The target is the TIR domain of human Toll-like receptor 6: LQFHAFISYSEHDSAWVKSELVPYLEKEDIQICLHERNFVPGKSIVENIINCIEKSYKSIFVLSPNFVQSEWCHYELYFAHHNLFHEGSNNLILILLEPIPQNSIPNKYHKLKALMTQRTYLQWPKEKSKRGLFWANIRAAF

The starting antibody Fv, its heavy chain (HC) and light chain (LC) each numbered sequentially: VH: QVQLVQSGAEVKKPGASVKVSCKAFGYDFTDYSIHWVRQAPGQGLEWVGWIWPYKGETNYAQKFQGRVTMTRDTSISTAYMELSRLRSDDTAVYYCARARVMHRAFGIWGQGTMVTVSS VL: DIQMTQSPSSVSASVGDRVTIACRASESVLIFVNWYQQRPGKAPQLLIYAADILQSGVPSRFSGSGSGTDFTLTINSLQPEDFATYYCQQSQTGLQTFGGGTKLEIK

Structure prediction before any mutation:
């Protein structure tokens, strides 16, 4: 009834998201939840996150140093109070847009560290010839 | 470049209305809420309300309910704040500001519009 | 409505001093407190968002901390351009609330 994918990303990565990810998903007729359209200003920030995750088949996290710095704080708090991405769930897609050195992740982000060590993520390839496989792996999750 | 440009200063008598405009440049106007914040001379910042240009939804601080109306015209990327039944204590600089979606921090501010209410 | 109580209302300090400004919310706002600097005659400028994240272009002598109800803004090694008024703002809810401000004056 709602969405196929919630996309969480840093505004510093919006160029890639809006030029690569969103066009691909829309071309594949995947209905997208975006915070610019679907976060209601009248609701609390946490309430908006919960609603979008719960109304979406998958949640896509576009990981980068920018995302860790500016956005993960919301999700670390969310995960402390909710267990929607618990062990065995398949509703989470992790895209590694840029490498994140493990020593650059704040110690307080326990859930992020756990996710990155326990979950498979899809690295955005440097080589254009490998991008077809990247997209095939994204599509296969739907 | 991202900026917000407001209409010029206004002088009004008690009981009148004022309508202040805030024109957005350099970004998709419908992507972000616009907040209005006022500051009486020598006083602190006071939040008036927000408008979400995408849907036209608004929310106002309780103090201004019934006297403020916020609107927008998406074809010219402009938000408006109208304050009616003006009193002398409405004399203030009125700012518009763009709120970031995830943090609702006001990173972009208009230059301010002085509204003077005097008899 | 969430009330934001800011203290002190004013502080006198010298260049090179360390200054700490406090902001207390009437109920938990998690990490959603933002800090602004306002110089006389100017619009406010964002310094810090989400309690401790420095806005681009803001000098590293500014820092923020806190979560829940208690938040602080710290200025290390005060500079002449830092004499201004500082405001906190909660942004957890759909109704925004500013603290009353702290005027930082040169001693």
């Amino acid at each position: 009834l709602q969405f196929h994918a919630f996309i969480s990303y840093s505004e510093h990565d919006s160029a890639w998201v809006k030029s690569e990810l969103v066009p691909y998903l829309e071309k594949e007729d995947i209905q997208i939840c975006l915070h610019e359209r679907n976060f209601v200003p009248g609701k609390s920030i946490v309430e908006n996150i919960i609603n979008c995750i719960e109304k979406s088949y998958k949640s896509i996290f576009v990981l980068s140093p920018n995302f860790v710095q500016s956005e993960w704080c919301h999700y670390e708090l969310y995960f402390a109070h909710h267990n929607l991405f618990h062990e065995g769930s398949n509703n989470l897609i992790l895209i590694l847009l840029e490498p994140i050195p493990q020593n650059s992740i704040p110690n307080k982000y326990h859930k992020l560290k756990a996710l990155m060590t326990q979950r498979t993520y899809l690295q955005w390839p440097k080589e254009k010839s490998k991008r077809g496989l990247f997209w095939a792996n994204i599509r296969a999750a739907f | 470049q991202v900026q917000l440009v407001q209409s010029g200063a206004e002088v009004k008598k008690p009981g009148a209305s004022v309508k202040v405009s805030c024109k957005a440049f350099g970004y998709d106007f419908t992507d972000y809420s616009i907040h209005w914040v006022r500051q009486a001379p020598g006083q602190g910042l006071e939040w008036v309300g927000w408008i979400w240009p995408y849907k036209g939804e608004t929310n106002y601080a309780q103090k201004f309910q019934g006297r403020v109306t916020m609107t927008r015209d998406t074809s010219i990327s402009t938000a408006y704040m109208e304050l009616s039944r003006l009193r002398s204590d409405d004399t203030a600089v009125y700012y518009c500001a763009r709120a970031r979606v995830m943090h609702r921090a006001f990173g972009i501010w208009g230059q301010g519009t002085m509204v003077t209410v005097s008899s | 409505d969430i009330q934001m109580t800011q203290s002190p209302s004013s502080v006198s300090a010298s260049v090179g001093d360390r200054v700490t400004i406090a902001c207390r919310a009437s109920e938990s706002v998690l990490i959603f407190v933002n800090w602004y600097q306002q110089r006389p005659g100017k619009a406010p400028q964002l310094l810090i968002y989400a309690a401790d994240i420095l806005q681009s272009g803001v000098p590293s002598r500014f820092s923020g901390s806190g979560s829940g109800t208690d938040f602080t803004l710290t200025i290390n090694s005060l500079q002449p351009e830092d004499f201004a008024t500082y405001y906190c703002q909660q942004s957890q809810t759909g109704l925004q609330t500013f603290g009353g401000g702290t005027k930082l004056e040169i001693k």

All structures and binding effects described here are predicted by computation rather than measured.

## Design 1: HC M102Y

HC Met102, in CDR-H3, lies against target His35, Phe39, Ile49, Glu71 and His74. Does M102Y make the starting design a weaker binder?

Yes, far weaker, by prediction. No reliable bound structure emerges, so there are no contacts to inspect. A rigid ring may be too bulky for the space that flexible methionine occupies.

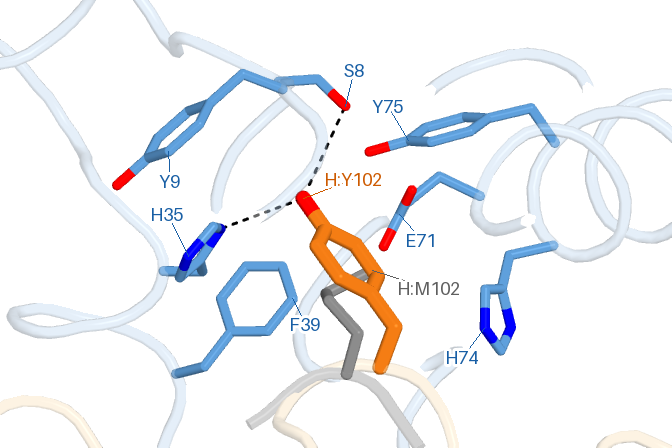
HC M102Y near target His35, Phe39, Glu71 and His74, with the old side chain gray, the new one orange and target residues blue. Only one of the repeated predictions is pictured each time, with dashes for its possible hydrogen bonds; only those that persist from model to model count as bonds in the text.

## Design 2: HC V101S

HC Val101 touches target His35 and Phe39. If the starting design acquires V101S, which way would binding move?

Sharply downward, most likely. The antibody cannot be placed on the target with confidence. Those two target rings may need a nonpolar neighbor, which serine does not provide.

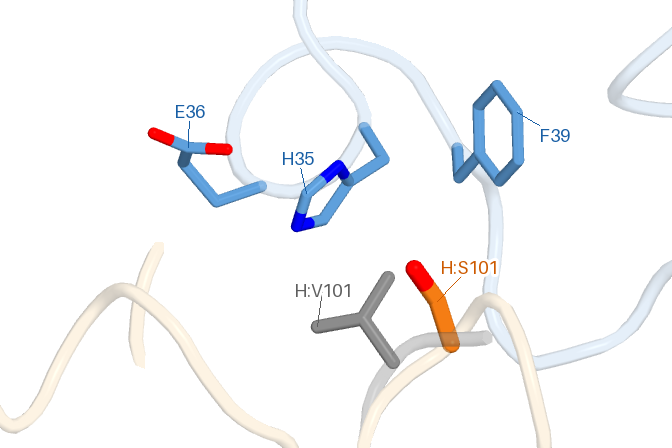
HC V101S with target His35, Glu36 and Phe39.

## Design 3: HC M102A

Is M102A, which trims the HC methionine lying among target His35, Phe39, Ile49, Glu71 and His74, predicted to strengthen or weaken binding?

It is predicted to weaken it greatly relative to the start, and yields no trustworthy complex. Alanine presumably gives up methionine's packing and offers nothing in exchange.

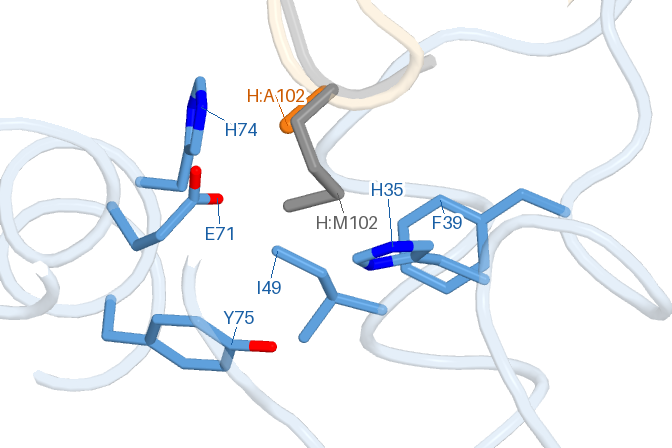
HC M102A among target His35, Phe39, Ile49, Glu71 and His74.

## Design 4: LC F32Y

LC Phe32, in CDR-L1, rests on target Ile45 and His74. Does F32Y weaken the starting design's hold?

No, predicted binding is much stronger. The ring keeps both contacts, and tyrosine adds hydrogen bonds to target His74 and Tyr78. Its hydroxyl probably satisfies polar groups at the edge of an already packed site. The substitution is carried forward.

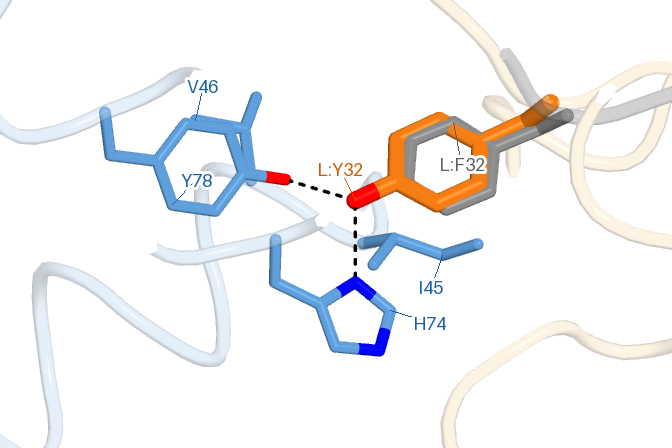
LC F32Y with target Ile45, His74 and Tyr78.

## Design 5: LC Q92D

LC Gln92, in CDR-L3, shares a backbone-to-backbone hydrogen bond with target Ile45. Where would binding go if the best design so far took on Q92D?

Downward, most likely. The hydrogen bond disappears, and aspartate only grazes target Lys43, Ser44 and Ile45. A charge held so close to the backbone may disturb the pairing.

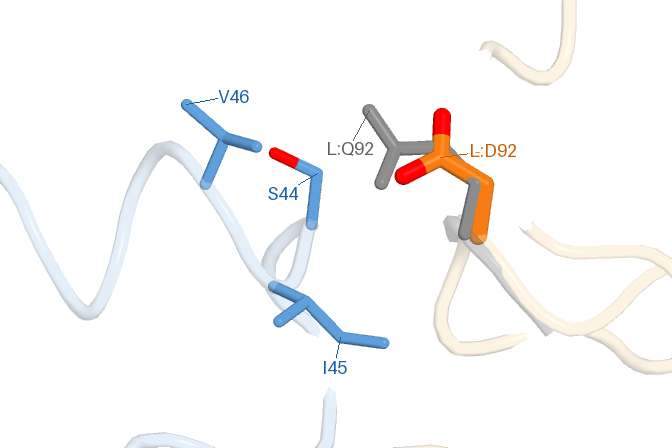
LC Q92D beside target Ser44, Ile45 and Val46.

## Design 6: HC H103L

HC His103, in CDR-H3, hydrogen-bonds to the backbone of target Ser70 and leans on Ser70 and His74. Is H103L predicted to strengthen or weaken binding?

It is predicted to weaken it slightly against the best design so far. Leucine loses the bond and merely brushes target Ile45 and His74. Its branched shape may suit this surface less than a flat ring.

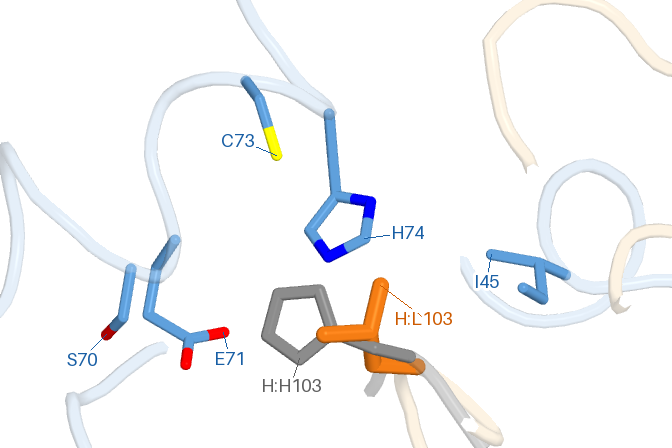
HC H103L with target Ile45, Ser70 and His74.

## Design 7: LC Q92E

Does Q92E, at the LC glutamine whose backbone pairs with target Ile45, weaken the best design so far?

No, computed binding is about the same. Glutamate preserves the pairing and adds hydrogen bonds to target Ser44 and the backbone of Ile45 and Val46. Its extra length over aspartate may let the charge fit, while the cost of shedding water may cancel the new bonds. Glutamine stays.

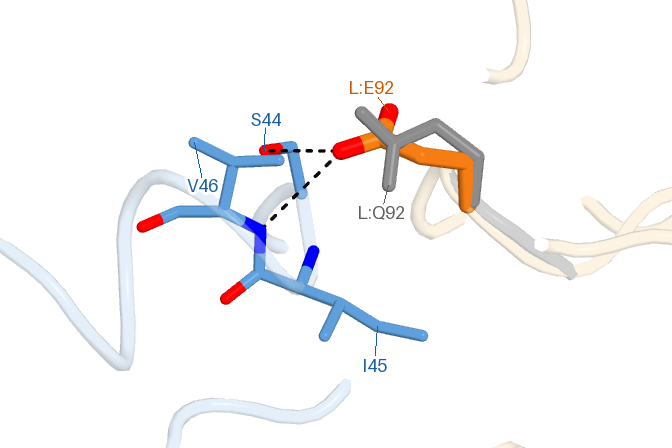
LC Q92E beside target Ser44, Ile45 and Val46.

## Design 8: HC D31H

HC Asp31, in CDR-H1, forms a salt bridge with target Lys18 while touching the similarly charged target Glu36. If the best design so far acquires D31H, how would binding shift?

A little downward, the prediction says. Histidine still touches Glu36 and hydrogen-bonds to Lys18. Losing the salt bridge probably costs slightly more than is gained by relieving the repulsion.

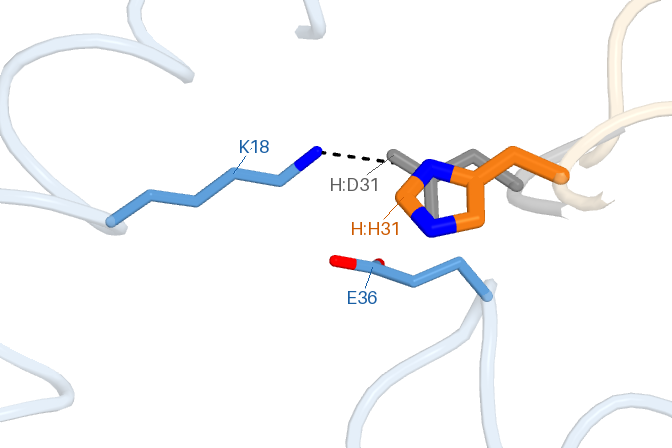
HC D31H with target Lys18 and Glu36.

## Design 9: HC H103F

HC His103 contacts target Ser70 and His74, with a hydrogen bond to the Ser70 backbone. Is H103F expected to strengthen or weaken binding?

Neither; predicted binding stays near that of the best design so far. Phenylalanine spreads across target Ser70, Glu71, Cys73 and His74, and this broader packing may repay the lost bond. Histidine is retained.

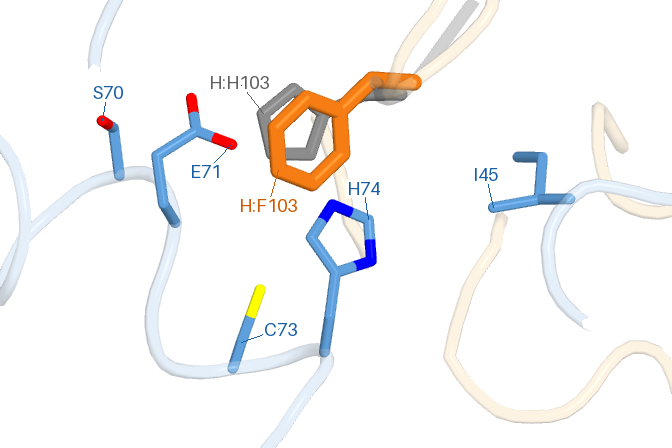
HC H103F against target Ser70, Glu71, Cys73 and His74.

## Design 10: HC D31Q

HC Asp31 pairs its charge with target Lys18 and sits against target Glu36. Does D31Q make the best design so far a weaker binder?

Yes, weaker in the prediction. Glutamine keeps the Glu36 contact but offers Lys18 only a hydrogen bond. As with histidine, HC Trp52 and Tyr54 also lose contact with target Arg37. Both results suggest that the negative charge is useful here.

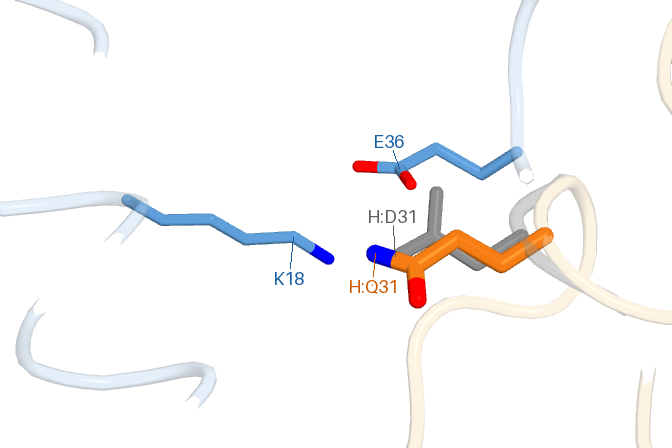
HC D31Q with target Lys18 and Glu36.

## Design 11: LC I53L

LC Ile53, in CDR-L2, touches target Cys73. Suppose the best design so far gains I53L: which way would binding move?

Probably nowhere; the prediction stays flat. Leucine keeps that contact and also reaches target Ser70. The two similar hydrocarbon side chains seem interchangeable here, and isoleucine stays.

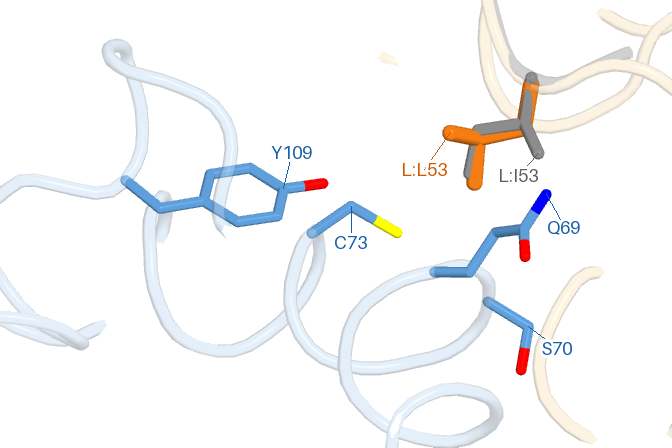
LC I53L near target Ser70 and Cys73.

## Design 12: HC M102S

HC Met102 still nestles among target His35, Phe39, Ile49, Glu71 and His74. Is M102S predicted to strengthen or weaken binding?

It is predicted to strengthen it, and joins LC F32Y in the best design so far. Serine hydrogen-bonds to target Glu71, touches His74 and bonds to it through its own backbone. A small polar group may succeed by supplying a bond that alanine cannot, without tyrosine's bulk. Those two were tested without LC F32Y, however, so the comparison is imperfect.

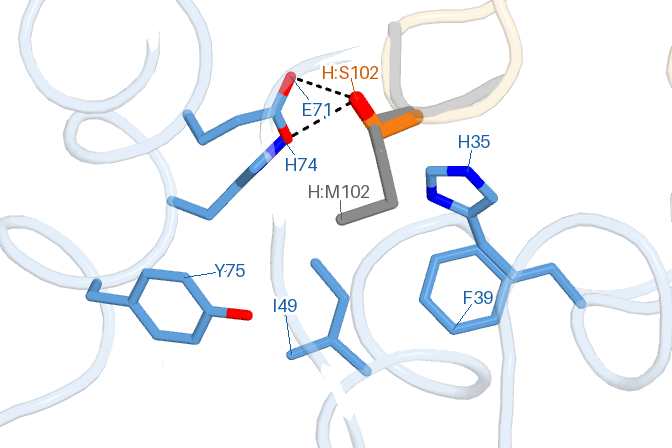
HC M102S among target His35, Phe39, Glu71 and His74.

## Design 13: HC W52L

HC Trp52, in CDR-H2, covers target Arg37, Val40 and Pro41. Does W52L make the best design so far a weaker binder?

No, it is predicted to be a stronger one, and the substitution is kept. Leucine touches only target Pro41, but HC Glu57 and Asn59 now meet that proline too, and HC Trp50 hydrogen-bonds to its backbone. Removing the large ring may let these neighbors settle closer.

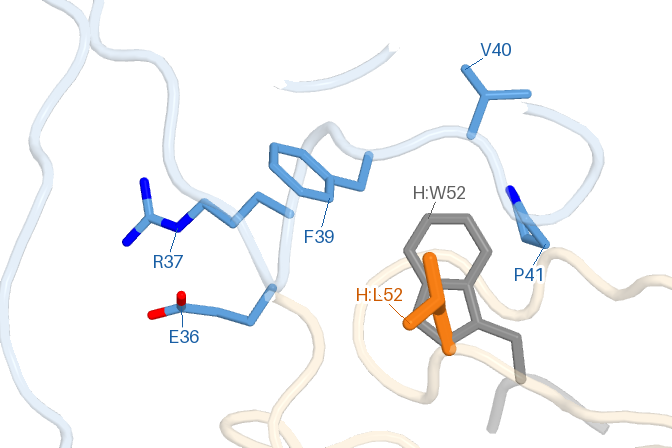
HC W52L with target Arg37, Val40 and Pro41.

## Design 14: HC T30P

HC Thr30, in CDR-H1, now only skims target Glu36. In which direction would T30P move binding for the best design so far?

In neither, most likely. Proline makes the same marginal contact, which suggests that this side chain contributes little. Threonine remains.

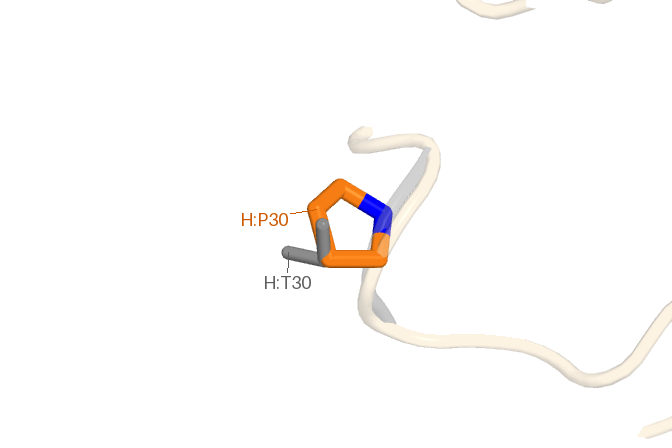
HC T30P, with no target residue close enough to draw.

## Design 15: HC Y54W

HC Tyr54, in CDR-H2, lies against target Arg37. Should Y54W be expected to strengthen or weaken binding?

Neither; computed binding roughly matches the best design so far, which keeps tyrosine. Tryptophan rests on the same arginine, and either aromatic face can plausibly partner its flat, positively charged group.

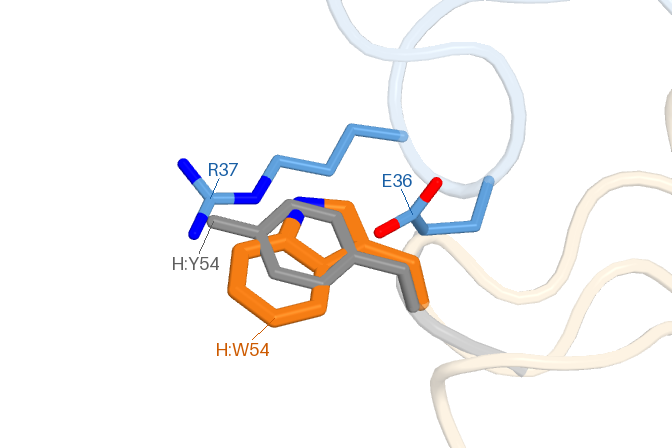
HC Y54W beside target Glu36 and Arg37.

## Design 16: HC H103F

With HC M102S + W52L in place, HC His103 retains just its hydrogen bond to the backbone of target Ser70. Does H103F weaken binding in this setting?

No, predicted binding is essentially unchanged. Phenylalanine again covers target Ser70, Glu71, Cys73 and His74, apparently an even trade for the bond. The best design so far keeps histidine.

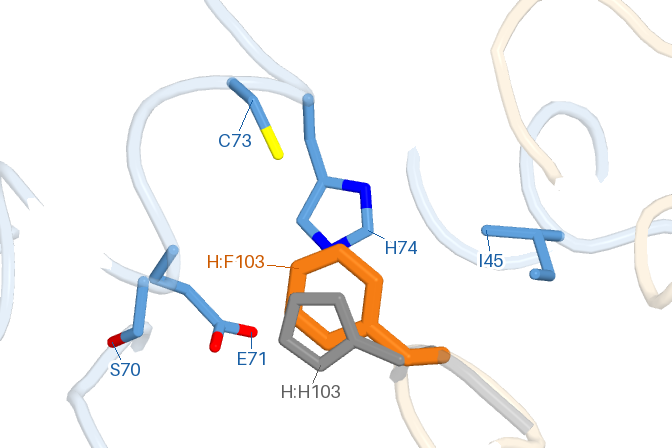
HC H103F with target Ser70, Glu71, Cys73 and His74.

## Design 17: LC D52Q

LC Asp52, in CDR-L2, forms a salt bridge with target Lys108. If the best design so far acquires D52Q, where would binding go?

Probably nowhere, by prediction, so aspartate stays. Glutamine hydrogen-bonds to the same lysine. That may be enough here, although a salt bridge gained between HC Arg100 and target Glu11 could also compensate.

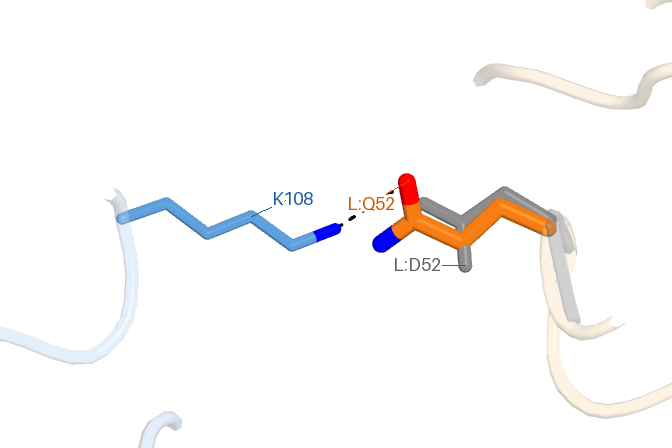
LC D52Q with target Lys108.

## Design 18: HC Y54Q

Is Y54Q, which replaces the HC tyrosine resting on target Arg37, predicted to strengthen or weaken binding?

It is predicted to weaken it a little relative to the best design so far. Glutamine hardly reaches target Glu36 and Arg37. Since tryptophan is tolerated, the missing aromatic face is the likely cause.

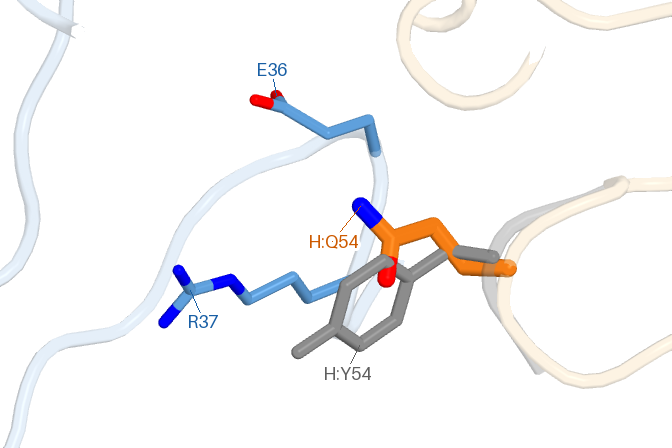
HC Y54Q beside target Glu36 and Arg37.

## Design 19: HC N59S

HC Asn59, in CDR-H2, contacts target Pro41 and Gly42. Does N59S make the best design so far a weaker binder?

No, modelled binding holds about level, and asparagine is retained. Serine keeps only the Pro41 contact. Hydrogen bonds from HC Trp50 to target Pro41 and from LC Tyr32 to target Tyr78 also vanish, while LC Ile31 and Tyr32 gain contact with target Leu77. The contacts do not clearly explain why this balances out.

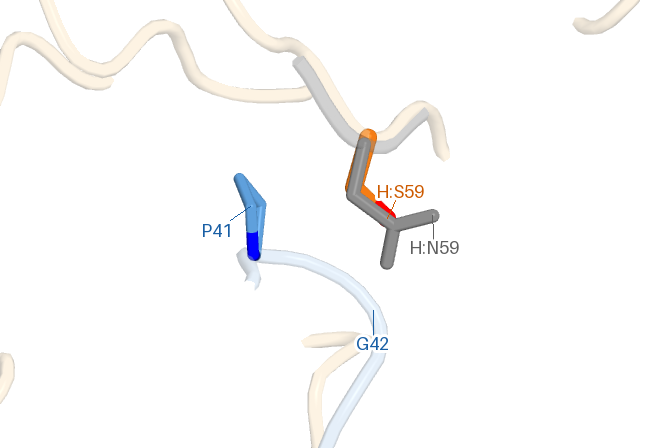
HC N59S with target Pro41 and Gly42.

## What the predictions favor

The best design overall carries LC F32Y + HC M102S + HC W52L and is predicted to bind far better than the start, with a confidently modelled interface.

Its sequence: VH: QVQLVQSGAEVKKPGASVKVSCKAFGYDFTDYSIHWVRQAPGQGLEWVGWILPYKGETNYAQKFQGRVTMTRDTSISTAYMELSRLRSDDTAVYYCARARVSHRAFGIWGQGTMVTVSS VL: DIQMTQSPSSVSASVGDRVTIACRASESVLIYVNWYQQRPGKAPQLLIYAADILQSGVPSRFSGSGSGTDFTLTINSLQPEDFATYYCQQSQTGLQTFGGGTKLEIK

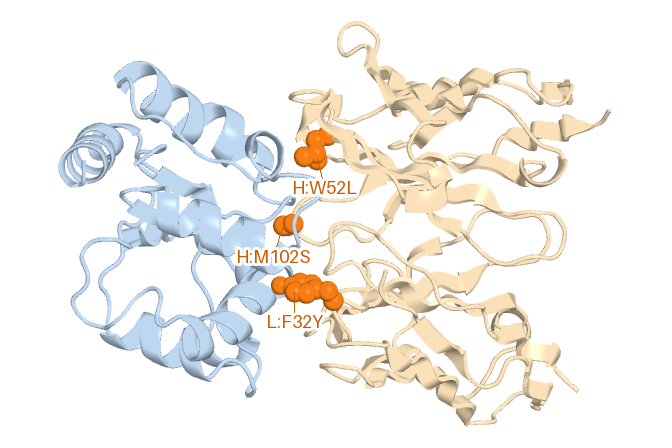
The whole final complex, target pale blue and binder pale orange, with side chains that differ from the start as orange spheres.

Around target His74, the predictions favor packing combined with hydrogen bonds: tyrosine at LC 32, reaching target His74 and Tyr78, and serine at HC 102, reaching target Glu71. Beside these, they favor nonpolar valine at HC 101 against target His35 and Phe39, and a flat ring at HC 103 near target Ser70.

At target Pro41, leucine is preferred to tryptophan at HC 52. The predictions also favor an aromatic residue at HC 54 for target Arg37, aspartate at HC 31 for target Lys18, and glutamine or glutamate at LC 92 to preserve backbone pairing with target Ile45. HC 30, HC 59, LC 52 and LC 53 each tolerate the one alternative tried.

The largest predicted penalties, all seen in the starting design, come from tyrosine or alanine at HC 102 and serine at HC 101. Aspartate at LC 92 and glutamine at HC 31 are also disfavored, as are, more mildly, histidine at HC 31, leucine at HC 103 and glutamine at HC 54.